Shaping a nanobody against Chloroflexota MutT

How does a binder cover exposed hydrophobic side chains while also satisfying the acidic groups and backbone amides beside them? That is the problem posed by this site on DNA mismatch repair protein MutT from Chloroflexota. Every structure and outcome here is a computed prediction, and no binding has been measured.

Target sequence: MQNVKVNQLREKENALRPLVGVGVIFIRNGSIFLAKRAGSHGDSTWGSAGGHLEFGESLEDCARREAKEELGVDVGEMTFLCLSNVVDYGVHYVDIEFLGDIGDQTPSVIEENTVTEIGWFPLDDLPETLFTPVRSAVASLRTGSIYYNAMV

Starting nanobody: QLQLVESGGGLVQAGGSLRLSCTASGFTLNMGWFRQGPGKEREFVASITKVNGKTYYADSVKGRFTISRDNAKNTLYLQMNSLKSEDTAVYYCAATDGMRLTDLNDVEYWGKGTRVTVSS

Here is the predicted structure of the unmutated complex.
């Protein structure tokens, strides 16, 4: 019984350890690319292309892999935009957002279970419900701040 | 459409200073200045990124010109010091949402230009 309690506490601590997320922002003609999330935390909020950092990959490789998997685009040059410490919906993660270049490529919905809708939104006319890391990224584009502590 | 409105051009004596401004009507990632002198092709002068404020200068203006921007006001500045007769040109504000603004082919939006004349 004592070993079961210790194992349960260790599993709870592991479940509460922060994850690392990586997103990539695309800007075109004064608009930001957004994807409506589905099937995970932040459901029905508008986010960026991105996902969890896998063991052994660079942050840039994660951003490129996720954009290709979700949207079918090849990300070229990237520039670091901001980091957010995010505590929301019972999940804690550190999120890194890049500004990325896709040239004139056209994103499309590849993973329909995780993204239900995509679009380009003027930065002065954004959807009301932004995914928290993307809210930080938009603020970073406006203010130049590179660190956000988004604890809800 | 993004609109770029320049101001601050005029007549100045060699060795003098002038400050150009450009206000953008909306968001843009990269802003800069190009110029076209009499009988010459339009050439890059300077640019600055929005995200990390990195600056680029043509060799002919390094150390004399300083580019800056006020992101809250969507306004780009060019401080021009130690002006020479060779700096006489129409100065054009330029912008792009691409990752780089250092060549004519990078430009997505142009202003109408403001004339700078440097007298000897």
């Amino acid at each position: 019984m004592q070993n079961v309690k210790v194992n349960q506490l260790r599993e709870k601590e592991n479940a509460l350890r922060p994850l690392v997320g990586v997103g990539v922002i695309f800007i075109r003609n004064g608009s930001i690319f957004l994807a409506k999330r589905a099937g995970s935390h932040g459901d029905s909020t508008w986010g960026s292309a991105g996902g969890h950092l896998e063991f052994g990959e660079s942050l840039e490789d994660c951003a490129r892999r996720e954009a290709k998997e979700e949207l079918g685009v090849d990300v070229g040059e990237m520039t670091f935009l901001c980091l957010s410490n995010v505590v929301d919906y019972g999940v804690h993660y550190v999120d890194i957002e890049f500004l990325g270049d896709i040239g004139d490529q056209t994103p499309s919905v590849i993973e329909e279970n995780t993204v239900t809708e995509i679009g380009w939104f003027p930065l002065d006319d954004l959807p009301e419900t932004l995914f928290t890391p993307v809210r930080s990224a938009v603020a970073s584009l406006r203010t130049g701040s590179i660190y956000y502590n988004a604890m809800v | 459409q993004l609109q770029l409105v320049e101001s601050g051009g005029g007549l100045v004596q060699a060795g003098g200073s002038l400050r150009l401004s450009c206000t953008a009507s909306g968001f843009t990632l990269n802003m800069g200045w190009f110029r076209q002198g009499p009988g010459k092709e339009r050439e890059f002068v300077a640019s600055i990124t929005k995200v990390n404020g990195k600056t680029y200068y043509a060799d002919s203006v390094k150390g004399r010109f300083t580019i800056s921007r006020d992101n809250a006001k969507n306004t780009l500045y060019l401080q021009m010091n130690s002006l020479k007769s060779e700096d006489t040109a129409v100065y054009y504000c330029a912008a792009t949402d691409g990752m780089r603004l250092t060549d004519l082919n990078d430009v997505e939006y142009w202003g109408k230009g403001t004339r700078v004349t440097v007298s000897s």

Numbering runs sequentially along each chain and follows no antibody scheme. In the starting model, the binder's CDR1 loop sets Phe27 against target Leu123 and Leu141, and Leu29 against target Ile27 and Leu99. In CDR2, Val51 meets target Leu81, while CDR3 reaches the more polar part of the site. Each round makes one or more replacements in the incumbent, the best design so far.

Round 1. Q: What does p.Phe27Trp + p.Leu29Tyr do in CDR1? A: It is expected to reduce affinity sharply. The original pair covers target Ile27, Leu99, Leu123 and Leu141, whereas the variant has no reliable binding pose. Larger rings may crowd this hydrophobic patch, though neither replacement can be blamed alone. The starting design remains the incumbent.

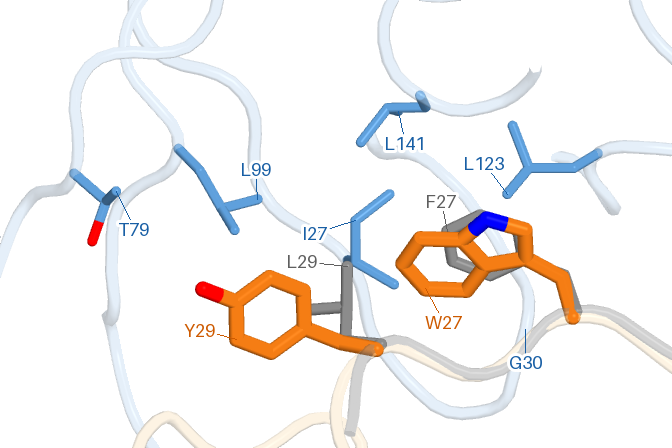
The p.Phe27Trp + p.Leu29Tyr variant is overlaid on the earlier pose, with old side chains gray, new ones orange, and target residues, including Ile27, Leu99, Leu123 and Leu141, blue. Only one of the repeated predictions is pictured each time, with dashes for its possible hydrogen bonds; the discussion ignores those that don't recur across predictions.

Round 2. Q: How does p.Met99Phe fare in CDR3? A: Predicted affinity is essentially unchanged, so methionine stays. It lies against Glu77, Leu99 and Asp101 on the target's strands. The ring also reaches target Met78 and Gly100, but the wider contact brings no clear benefit here.

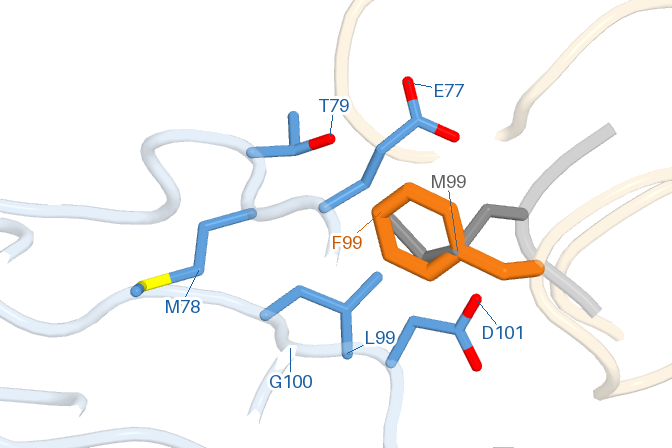
The p.Met99Phe replacement appears beside target Glu77, Met78, Leu99, Gly100 and Asp101.

Round 3. Q: What follows from p.Asp97Gln + p.Met99Asn? A: A large reduction in affinity is expected, and the pair is dropped. Binder Asp97 rests on target Ile27 and hydrogen-bonds to the loop backbone at Asn29 and Gly30. The variant cannot be placed with confidence, perhaps because glutamine disturbs those bonds or asparagine offers less nonpolar surface than methionine.

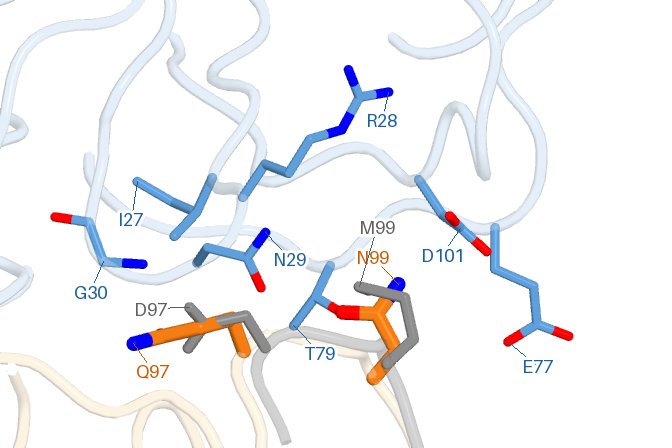
Target Ile27, Asn29, Gly30, Glu77 and Asp101 surround p.Asp97Gln + p.Met99Asn.

Round 4. Q: What about p.Lys50Phe + p.Met99Trp? A: Together they are expected to reduce affinity greatly, and neither is kept. In the incumbent, CDR2's Lys50 only grazes target Leu141, while Met99 lies on the strands. With both aromatics the pose becomes uncertain, leaving their separate effects unknown.

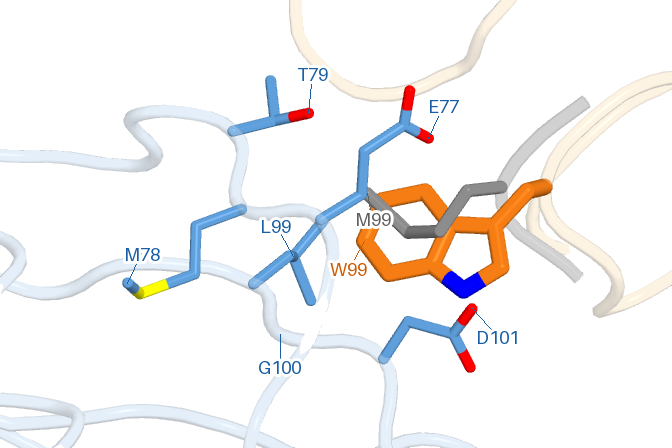
The p.Met99Trp replacement is shown with target Glu77, Met78, Leu99 and Asp101.

Round 5. Q: How does the design respond to p.Leu29Ile + p.Tyr109Trp? A: Expected affinity falls steeply, so the incumbent stands. Binder Leu29 fits against target Ile27 and Leu99, and Tyr109, at the end of CDR3, hydrogen-bonds to target Asn29. No dependable pose emerges afterward; altered branching, the lost hydroxyl or the larger ring could be responsible.

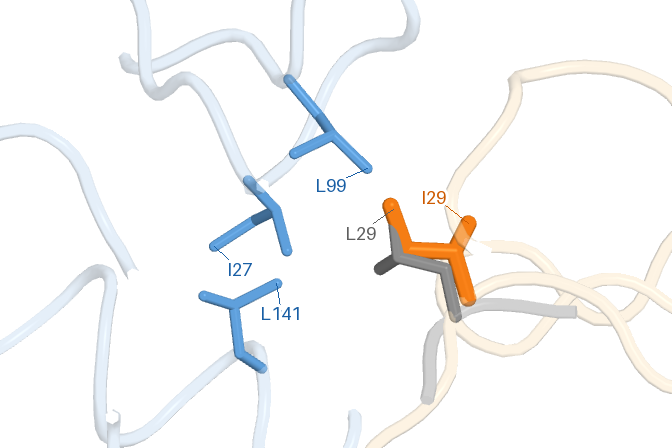
Target Ile27, Leu99 and Leu141 frame p.Leu29Ile.

Round 6. Q: What is the effect of p.Arg100Tyr? A: It is expected to reduce affinity and is set aside. Binder Arg100 forms a salt bridge with target Glu77, whereas the tyrosine variant has no settled placement. A neutral phenol cannot supply that charge pairing, which probably explains the loss.

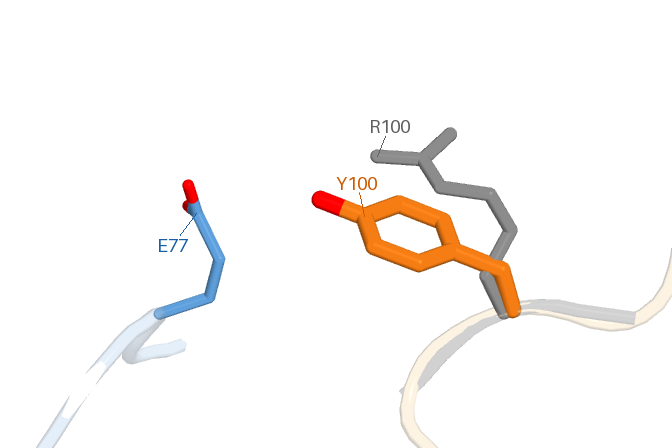
The p.Arg100Tyr replacement is drawn with target Glu77.

Round 7. Q: Where does p.Leu29Asn + p.Asp97Ala lead? A: Predicted affinity is greatly reduced, and both are discarded. Asparagine puts a polar amide where leucine meets target Ile27 and Leu99, and alanine's side chain cannot hydrogen-bond to the target loop. Either might explain why the model finds no convincing pose.

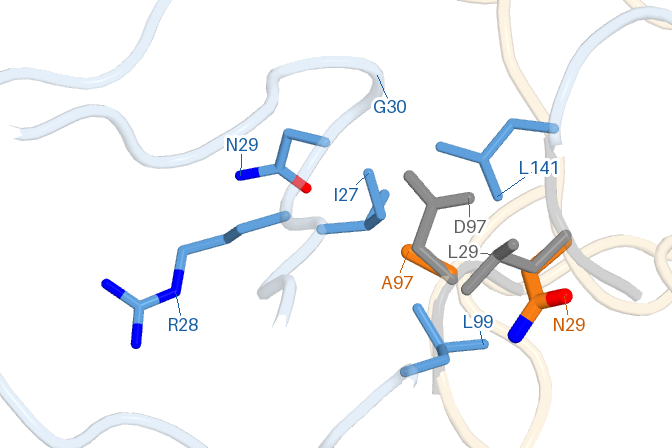
The p.Leu29Asn + p.Asp97Ala variant is superimposed on the earlier pose near target Ile27, Asn29, Gly30 and Leu99.

Round 8. Q: What happens with p.Asp97Tyr? A: This replacement is expected to reduce affinity, so aspartate stays. Tyrosine lies against target Ile27, Asn29 and Gly30 but loses the backbone hydrogen bonds. Elsewhere, binder Lys50 gains a hydrogen bond to the backbone of target Leu141, and binder Val51 meets target Thr79. These gains apparently fail to compensate.

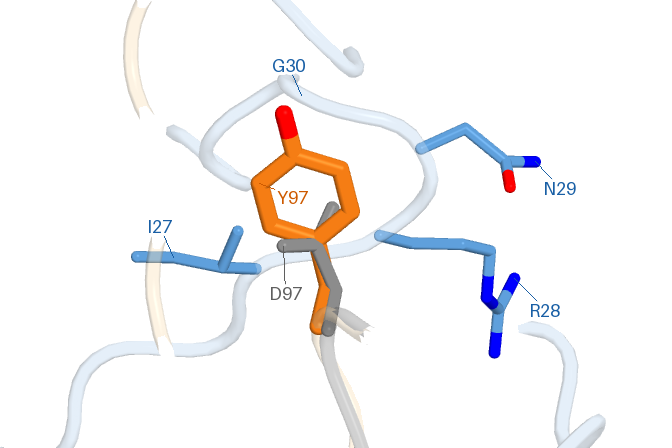
Target Ile27, Arg28, Asn29 and Gly30 appear around p.Asp97Tyr.

Round 9. Q: How does p.Phe27Ser play out? A: It is expected to reduce affinity severely and is rejected. Phenylalanine spans target Leu123 and Leu141, while the small, polar serine leaves the binder without a trustworthy pose. This single change suggests that the ring is a hydrophobic anchor.

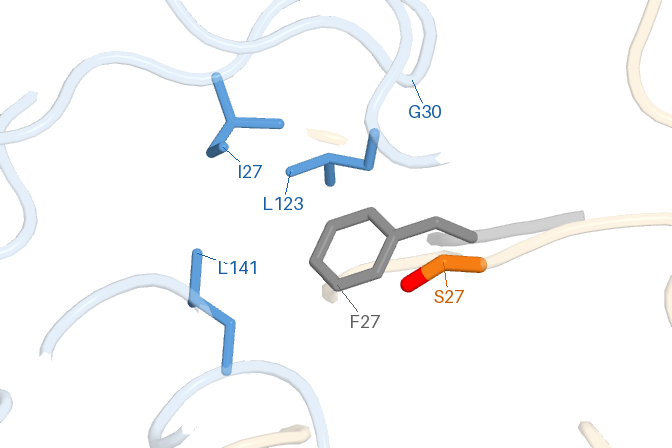
The p.Phe27Ser variant is laid over the earlier pose beside target Leu123 and Leu141.

Round 10. Q: What comes of p.Met99His? A: Reduced affinity is expected, and the incumbent holds. Methionine's contacts with target Glu77, Leu99 and Asp101 give way to an uncertain pose. Since phenylalanine is tolerated here, histidine's polarity is a likelier cause than its ring shape.

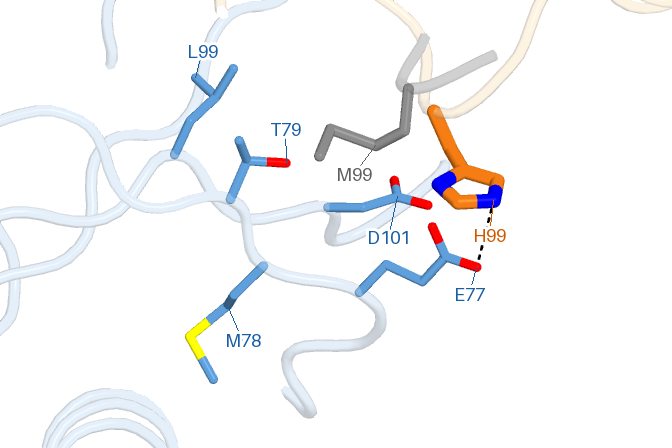
The p.Met99His replacement sits among target Glu77, Leu99 and Asp101.

Round 11. Q: And p.Asp97Val? A: Modelled affinity drops sharply, so valine is not adopted. The variant cannot be positioned reliably. Valine is close to aspartate in size but nonpolar, which again points to the hydrogen bonds with target Asn29 and Gly30.

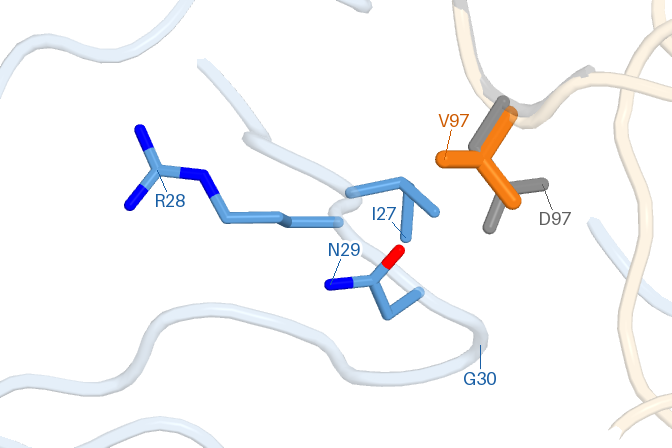
The p.Asp97Val variant is overlaid on the earlier pose by target Ile27, Arg28, Asn29 and Gly30.

Round 12. Q: What does p.Lys50Arg do? A: It is expected to enhance affinity, and the variant becomes the incumbent. Where lysine only brushes Leu141 in a target helix, arginine hydrogen-bonds to that residue's backbone. Its longer reach and multiple donors plausibly suit the backbone carbonyl.

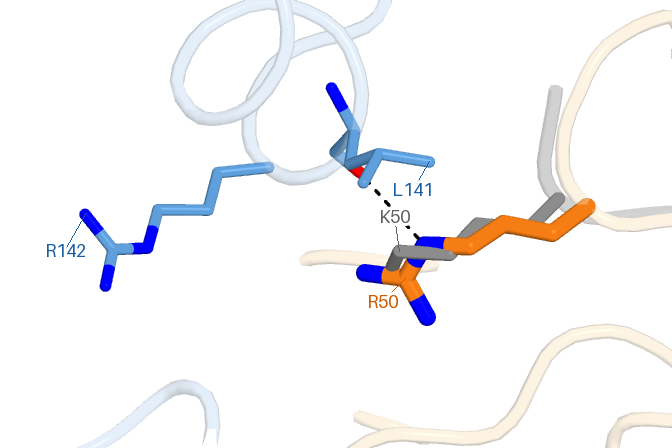
Target Leu141 and Arg142 accompany p.Lys50Arg.

Round 13. Q: How does p.Leu29Trp + p.Asp97Phe fare? A: The pair is expected to reduce affinity greatly, leaving the Arg50 incumbent in place. Leucine's fit on target Ile27 and Leu99 and aspartate's loop contacts give way to an unresolved pose. Crowding, lost hydrogen bonds or both may be at work.

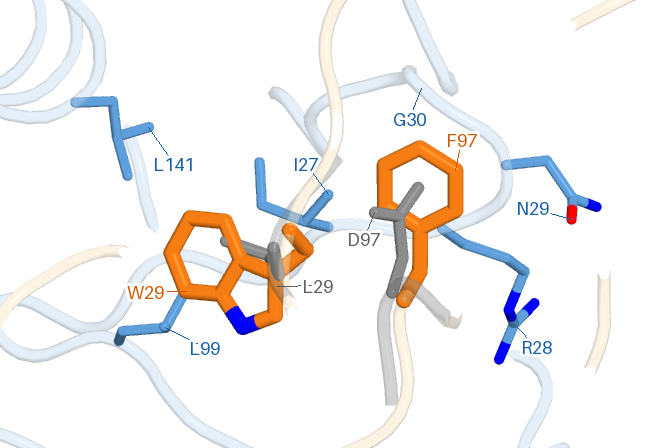
The p.Leu29Trp + p.Asp97Phe variant is superimposed on the earlier pose near target Ile27, Asn29, Gly30 and Leu99.

Round 14. Q: What follows from p.Arg50Gln? A: Predicted affinity is reduced, so arginine stays. Both side chains hydrogen-bond to the backbone of target Leu141, so the contacts do not explain the difference. As arginine also outperforms lysine, its combination of charge and shape may matter.

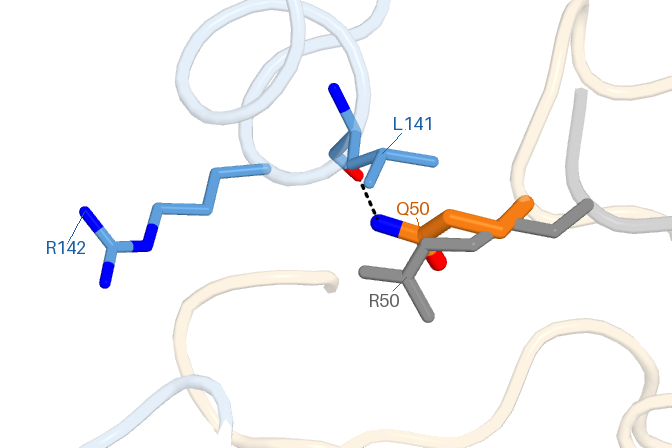
The p.Arg50Gln replacement is shown beside target Leu141 and Arg142.

Round 15. Q: What does p.Met99Phe do with Arg50 present? A: This time it is expected to enhance affinity, and it joins the incumbent. Methionine now touches target Glu77, Met78, Leu99 and Asp101; phenylalanine keeps these and adds Gly100. A flat ring may cover the strands better, although the same contacts bring no gain in round 2, so the benefit seems to depend on the background.

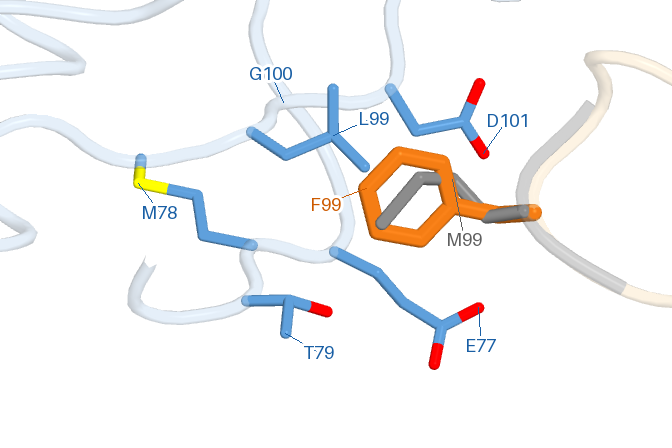
Target Glu77, Met78, Leu99, Gly100 and Asp101 surround p.Met99Phe.

Round 16. Q: What is the effect of p.Gly98Lys + p.Tyr109Thr in CDR3? A: Enhanced affinity is expected, and both are carried forward. Binder position 98 has no persistent target contact before or after, and Thr109 gives up tyrosine's faint touch on target Asn29. The contacts do not account for the gain, and neither replacement can be credited alone.

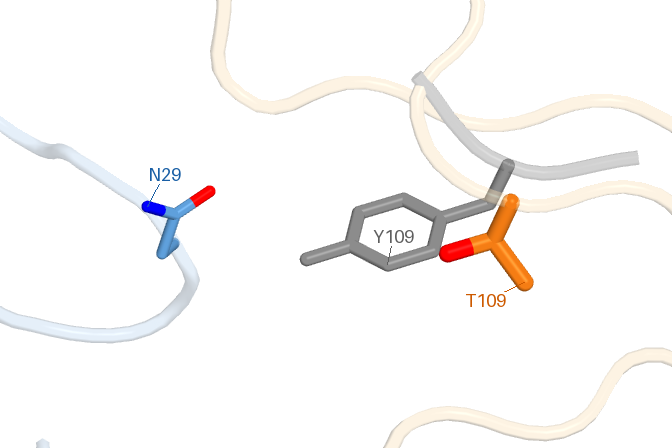
The p.Tyr109Thr replacement is drawn with target Asn29.

The best design overall carries p.Lys50Arg + p.Gly98Lys + p.Met99Phe + p.Tyr109Thr. Together these are expected to enhance affinity greatly over the start, and the interface is modelled with confidence.

Final nanobody: QLQLVESGGGLVQAGGSLRLSCTASGFTLNMGWFRQGPGKEREFVASITRVNGKTYYADSVKGRFTISRDNAKNTLYLQMNSLKSEDTAVYYCAATDKFRLTDLNDVETWGKGTRVTVSS

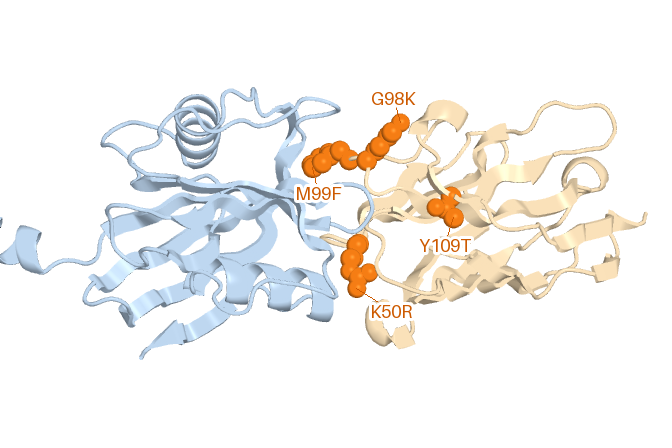
The whole final complex shows the target in pale blue, the binder in pale orange, and side chains that differ from the start as orange spheres.

The predictions favor a binder that covers target Ile27, Leu99, Leu123 and Leu141 with its hydrophobic Phe27 and Leu29, and lays a nonpolar ring, Phe99, across the neighboring strands. Around these they favor specific polar partners: binder Asp97 for the backbone of target Gly30, binder Arg100 for target Glu77, and binder Arg50 for the backbone of target Leu141. Binder Val51 and Asn52 also rest on target Thr79, though no round tests them.

The predictions argue against serine at binder position 27, glutamine at 50, tyrosine or valine at 97, histidine at 99 and tyrosine at 100. Replacing binder Leu29 also looks risky, although it is only ever changed alongside another residue. Extra packing appears to be a poor trade when it costs the hydrogen bonds to the target's loop.